Scientist: The target is a tetratricopeptide repeat protein from Actinomycetes: MTDFTPFEDLLRGHAGLLEDTAHDRWVRAQALFADRAYREAAVLLAELLEESGDVRHELTDVRLLLARSLFHSAQLDGTIAVATELLEHDPNEPYAHLLLGRALQRKGRRDEAQPHLRLAELLGGYRT

The starting nanobody, numbered sequentially along its chain like the target, is: EVQLVESGGGLVQPGGSLRLSCAASGFTFSKNFMSWVRQAPGKGLEWIGRINKYGITKYNPSLKSLVTISRDNSKNTLYLQMNSLRAEDTATYYCARAIGLPKKREDILDIWGQGTTVTVSS

Predicted structure:
């Protein structure tokens, strides 16, 4: 702890002078998700991906939570986009198949959904 | 050829609503950020907002309550819904492809459409 922020500059130590790290945003996004603030979580997670560029495998958890956040906030086209991205990097990711299949199903695209829902069952044991 | 074509402009009364469309071709629309920008007669460009490839939007704070940006990746089409239109919303509206740089506060807009004109008048 500092000596209580620079005494006469108590205000200077407040949010306007502090920058969020990627870790801070990740922690906050997880807290927002746990609070069911899915739209807000999605915004932070998308910002994380934009700031981090295309460092793929270190960001798999970020992409997965983004897909979940978009799905639970009924942003189905966004869910499809993120899940497709995950499958481009790992075609056998069972949770990405689950979310993709369920998002397609909710959009009425049942024929497209079924192969993914089957793979989610086979690869991950998910009930579909 | 990469192309963006706006449509849906025209004359509208104050208080009215209008939806603009932007048809994209020649690039992978679903993997790109997109933006709307407008220019009132005799004024500079005013950024309206952008939508990322996941459908998450960011708006100019002064316009946030008046506009909604959406996209339909299956139709390669970007949309701008405008409500409660005022005379000051008279402008040429452009869609543009945005490049979202991680460290930049403003997007870079590398490809622009020709614009569509909206006139708000009694």

Colleague: All the structures and binding effects we discuss are computed predictions, not measurements.

Scientist: Will F33K with I56W let the binder engage the target more strongly?

Colleague: No, less strongly, the prediction says. In the starting design, F33 in CDR1 rests against target E50, and I56 in CDR2 against target A42, V43 and L70. The mutant has no reliable pose, so neither swap can be singled out. The start remains the working design.

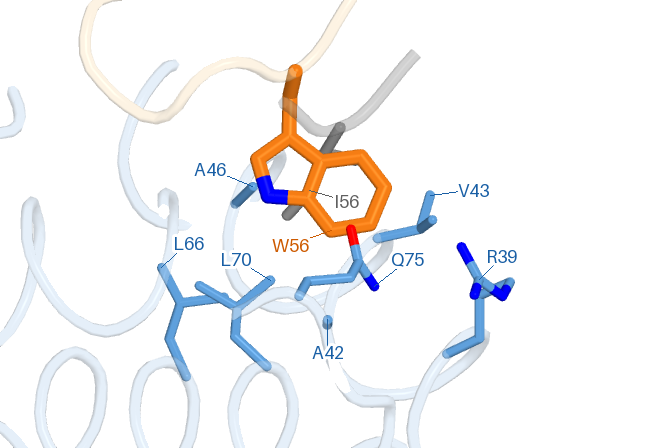
I56W near target A42, V43 and L70, with the old side chain gray, the new one orange and target residues blue. These views use one predicted model apiece and draw its polar contacts as dashes; the text goes by what most predictions agree on, which may be fewer bonds.

Scientist: Does K31R with G55R damage binding?

Colleague: It does; predicted binding suffers. Binder K31 in CDR1 forms a salt bridge with target E88, while G55 in CDR2 has no steady partner. Arginine keeps the charge at position 31, but without a dependable pose the contacts cannot explain the loss.

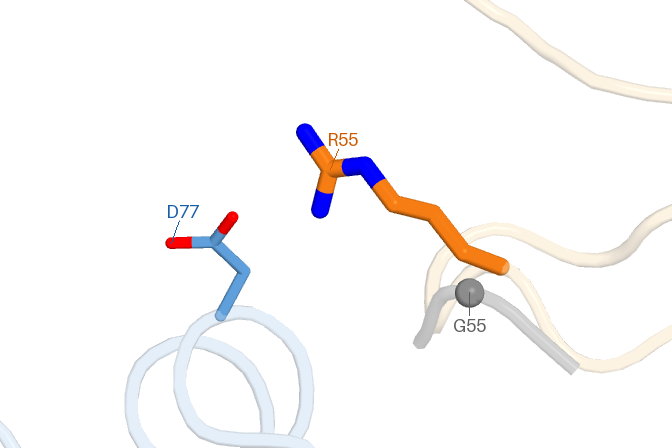
G55R beside target D77.

Scientist: How would Y54A change the interaction?

Colleague: It would be expected to weaken it. Binder Y54 in CDR2 lies against target L49, L66, A81, V82 and E85, and hydrogen-bonds to E85. The mutant cannot be placed confidently, but alanine presumably leaves this largely hydrophobic patch uncovered.

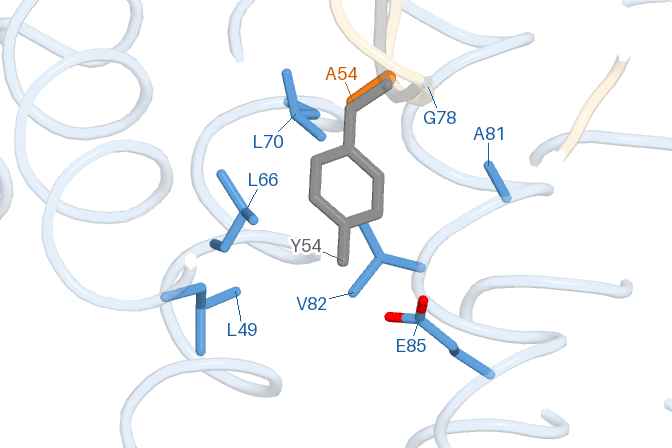
Y54A laid onto the earlier design's pose, among target L49, L66, A81, V82 and E85.

Scientist: Is the mutant with G55V and G100R a better binder than the working design?

Colleague: Yes, it is predicted to be better, and it becomes the working design. Neither glycine has a steady contact, whereas V55 packs against target D77 and G78, and R100 in CDR3 forms a salt bridge with target E51. Binder R105 also gains a bridge to E51, though Y54 loses touch with target A81. Added packing and complementary charge may both help.

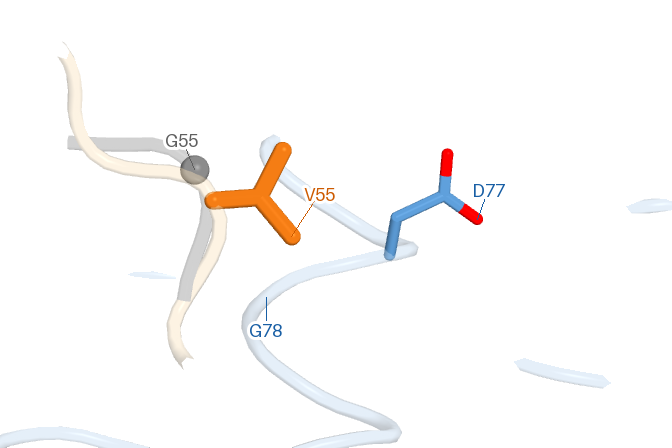
G55V next to target D77 and G78.

Scientist: Does R50K with N52D raise, lower or preserve binding?

Colleague: It roughly preserves predicted binding. In CDR2, binder R50 forms a salt bridge with target E50, and N52 hydrogen-bonds to that same glutamate. Afterward K50 has no steady contact and D52 only grazes target A46. Both bonds seem dispensable here, though neither swap is kept.

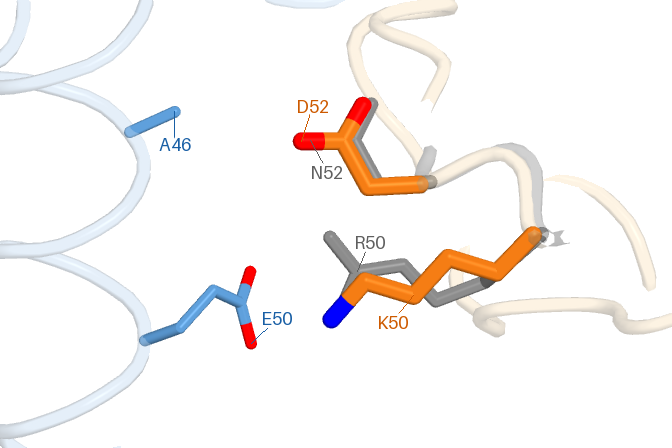
R50K and N52D near target A46 and E50.

Scientist: Is binding worse or better with K53Y and P102L?

Colleague: Far worse, as modelled. Binder K53 in CDR2 pairs with target E85, and P102 in CDR3 rests on target G53. No trustworthy pose emerges for the mutant. Tyrosine cannot keep the salt bridge, and replacing proline may loosen the loop, so either could contribute.

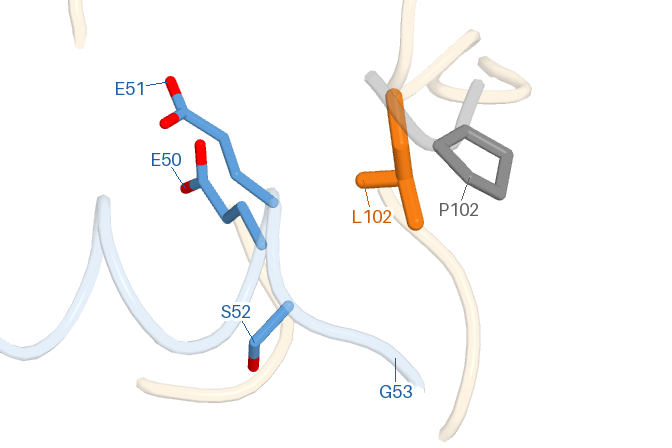
P102L alongside target E50, E51, S52 and G53.

Scientist: Will F33L with Y54R make the binder hold on more strongly?

Colleague: No, much less strongly in the prediction. The swaps remove one aromatic ring from target E50 and another from target L49, L66 and V82, and the mutant's placement is uncertain. Burying arginine's charge among hydrophobic residues could be costly, but this pair does not isolate that effect.

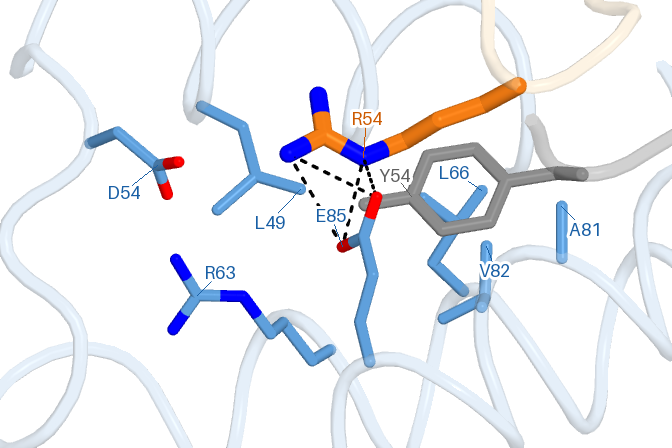
Y54R among target L49, L66, V82 and E85.

Scientist: Does Y54F with P102D harm binding?

Colleague: It does; computed binding falls. Binder F54 keeps the tyrosine's packing and adds target A81, but lacks the hydroxyl to hydrogen-bond with target E85. Binder D102 gives up proline's contact with target G53 and just brushes target E50. The missing bond, or an acid near another acid, may be responsible.

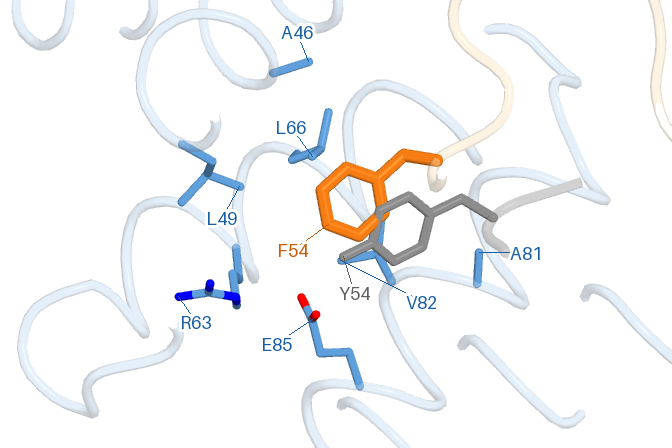
Y54F with target L49, L66, A81, V82 and E85.

Scientist: What would Y54V with R105K do to the interaction?

Colleague: It would weaken it greatly, according to the prediction. Binder R105 in CDR3 bridges to target E51, although it also sits near the like charge of target R25. The mutant has no convincing pose. Valine is probably too short to cover the tyrosine's patch, and lysine may not reproduce arginine's bridge.

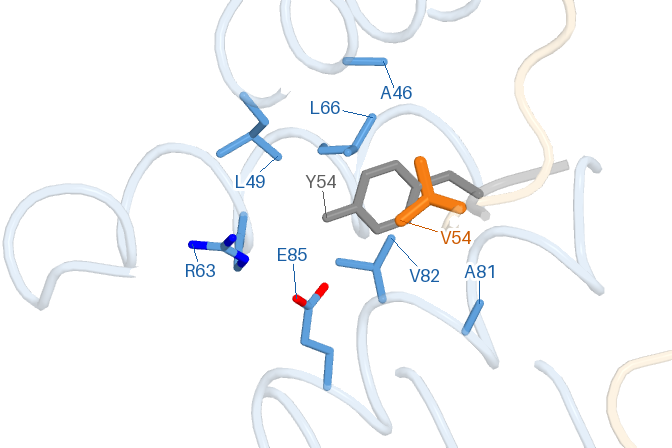
Y54V facing target L49, L66, V82 and E85.

Scientist: Does Y54R alone make a better binder than the working design?

Colleague: No, a far poorer one is predicted. So this swap is enough for a large loss even with binder F33 intact. Its new contacts are uncertain, but the charge of target E85 apparently cannot make arginine a substitute for a ring against target L49, L66 and V82.

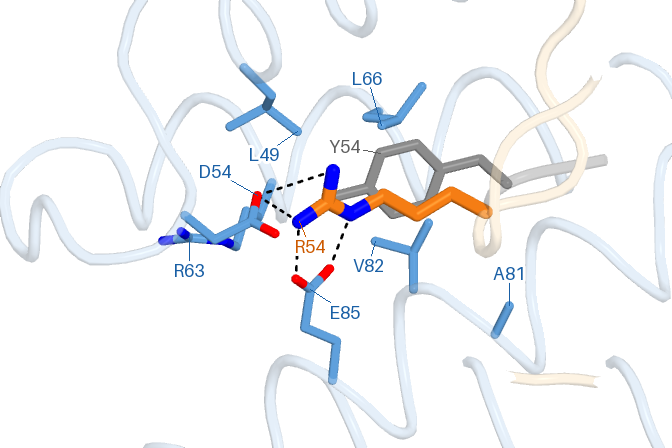
Y54R near target L49, D54, R63, L66 and E85.

Scientist: Does R50E raise binding, lower it or preserve it?

Colleague: It about preserves it, as computed. The salt bridge to target E50 disappears, and the binder's new glutamate finds no steady partner. The pose shifts and binder Y54 picks up target A46, which may compensate. Even charge reversal is tolerated here, but the working design keeps R50.

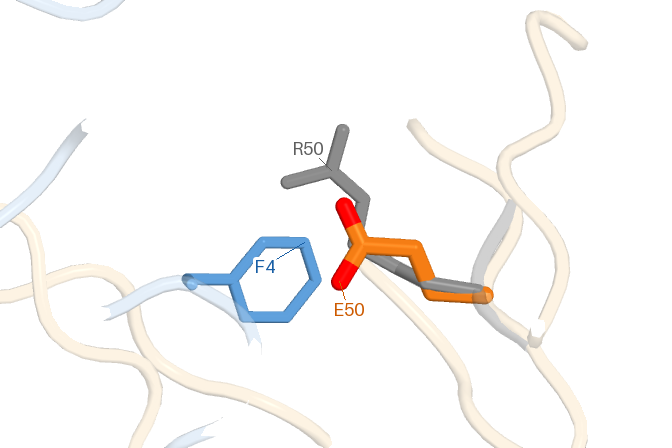
R50E with target F4, the old binder laid onto the new pose.

Scientist: Is binding worse or better with K31D?

Colleague: Worse, by prediction. Binder K31 pairs with target E88, whereas D31 makes no lasting contact. As this is the only swap, it suggests that the lysine's salt bridge is useful, that a negative charge is unwelcome near E88, or both.

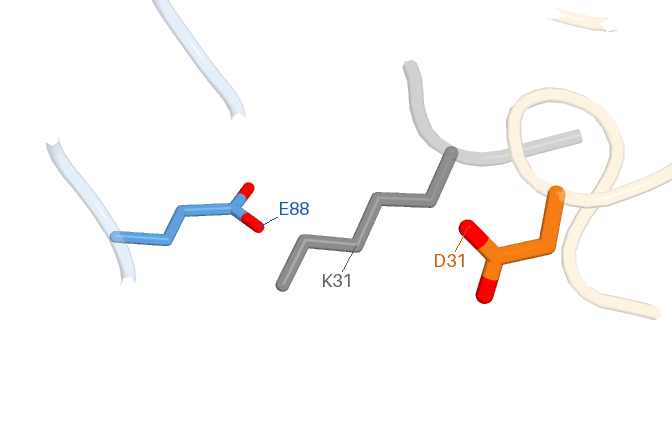
K31D beside target E88.

Scientist: Will K31Y with Y54M let the binder engage more strongly?

Colleague: No, it is expected to engage far less strongly. Tyrosine at binder position 31 has no charge to pair with target E88. Methionine at 54 is hydrophobic, but lacks a flat ring and a hydrogen-bond donor for target E85. Both explanations are tentative, since the mutant's pose is unresolved.

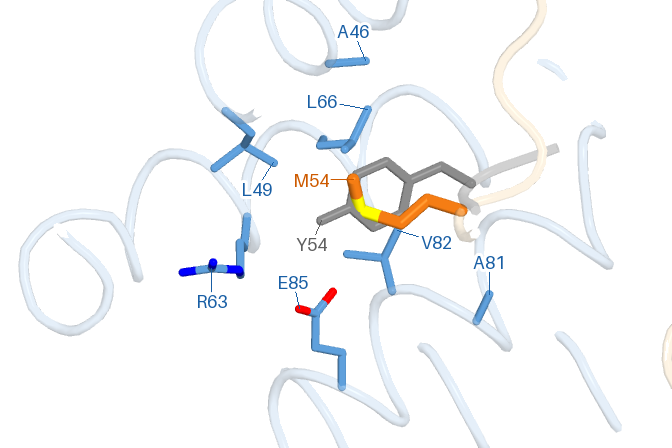
Y54M amid target L49, L66, V82 and E85.

Scientist: Does Y54W with K103G damage binding?

Colleague: It doesn't; predicted binding improves, and both swaps enter the working design. Binder W54 keeps the packing against target L49, L66, V82 and E85, adds A46, and still hydrogen-bonds to E85. Binder position 103 in CDR3 only skims target E51, as either lysine or glycine. Tryptophan's broader ring system with its NH donor is a plausible reason, though glycine's flexibility could also help.

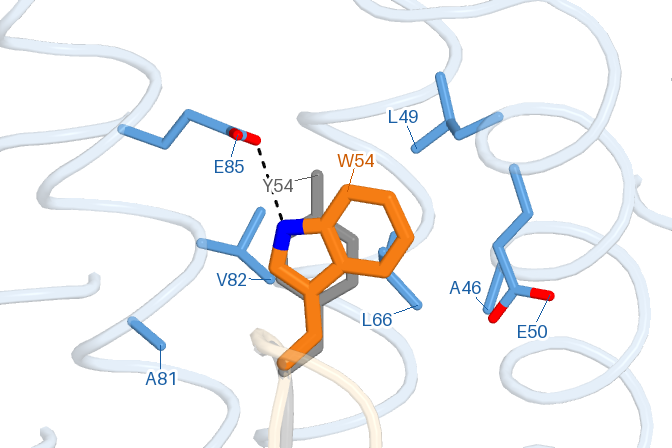
Y54W against target A46, L49, L66, V82 and E85.

Scientist: How would R50Y with R100K change the interaction?

Colleague: It would weaken it, the modelling suggests. In the current working design, both binder arginines form salt bridges with target E50. Afterward Y50 hardly reaches that glutamate, and K100 lies against it without a bridge. Earlier tolerance at binder position 50 points toward R100K or the double loss, though tyrosine's bulk could also matter.

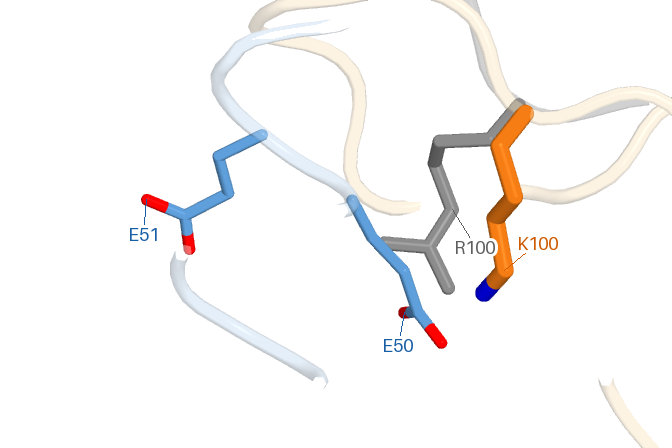
R100K near target E50 and E51.

Scientist: Is the version with K31I and R105F a better binder than the working design?

Colleague: No, it is predicted to be poorer. Binder K31 and R105 bridge to target E88 and E51 respectively, and neither hydrophobic replacement holds a steady contact. The pose shifts and binder R100 gains a bridge to E51, apparently too little to make up the loss.

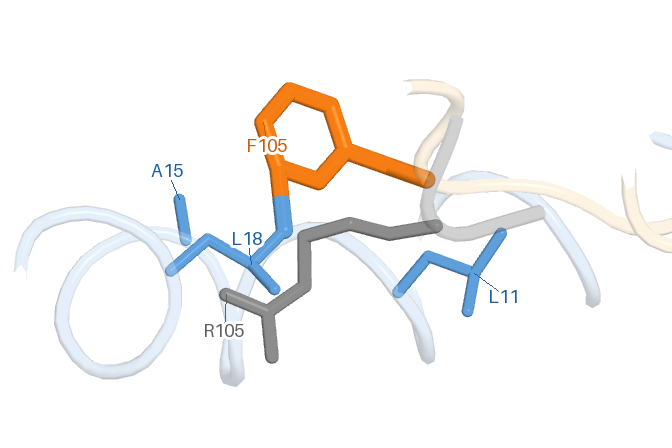
R105F with target L11, A15 and L18, the old binder laid onto the new pose.

Scientist: Does F33N raise, lower or preserve binding?

Colleague: It raises predicted binding, and joins the working design. Where binder F33 simply leans on target E50, N33 hydrogen-bonds to it, and an amide probably suits that carboxylate better than a nonpolar ring. Binder W54 also gains packing against E50, and R105 a hydrogen bond to the backbone of target D20, while R100 loses its bridge to E50.

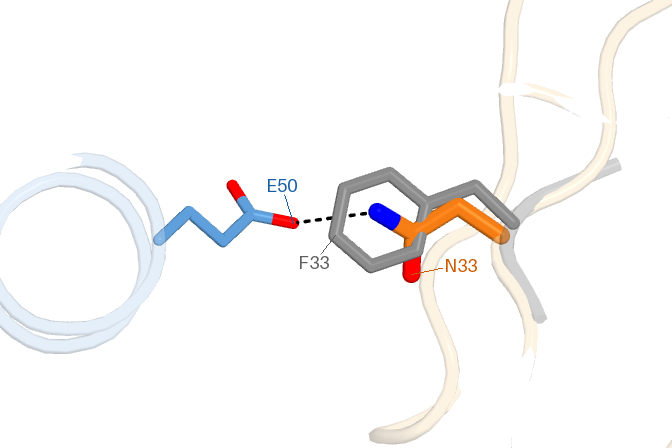
F33N next to target E50.

Scientist: Is binding worse or better with R50N and I56F?

Colleague: Far worse, in the prediction. Binder I56 touches target A42 and L70, and F56 adds V43, A46 and L66. However, binder N50 loses the bridge to target E50, and R105 its bond to target D20. More packing need not mean a better fit: the ring may displace the binder, though R50N could share the blame.

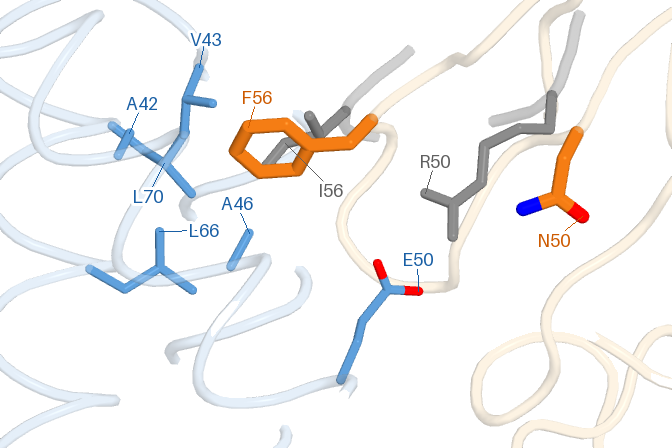
I56F and R50N among target A42, V43, A46, E50, L66 and L70.

Scientist: Which design comes out best overall?

Colleague: The one carrying F33N, Y54W, G55V, G100R and K103G. It has a confidently modelled interface and is predicted to bind far better than the start: EVQLVESGGGLVQPGGSLRLSCAASGFTFSKNNMSWVRQAPGKGLEWIGRINKWVITKYNPSLKSLVTISRDNSKNTLYLQMNSLRAEDTATYYCARAIRLPGKREDILDIWGQGTTVTVSS

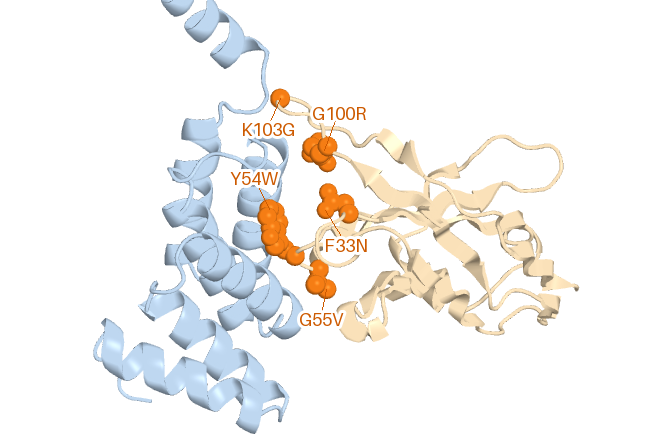
The whole final complex, target pale blue and binder pale orange, with side chains that differ from the start as orange spheres.

Scientist: So what does this target want from a binder?

Colleague: The predictions favor a hydrophobic center in CDR2. At binder position 54, that means a large aromatic that covers target L49, L66 and V82 and donates a hydrogen bond to E85. Beside it, the best design has moderately sized side chains, V55 against target D77 and G78, and I56 against target A42 and L70.

Around that center, they favor positive charges and hydrogen-bond donors facing the target's acids. In the final model, binder K31 pairs with target E88, K53 with target D54 and E85, K58 and R100 with target E47, and R105 with target E51. Binder N33 hydrogen-bonds to target E50, and G103 makes a backbone hydrogen bond with target E51. Binder R50 and N52 also engage E50, but look replaceable in an earlier working design.

The predictions disfavor alanine or arginine at binder position 54 and aspartate at 31. They also suggest avoiding bulky aromatics at 56, replacing P102, or removing the charge at 53 or 105, although that evidence comes only from paired swaps.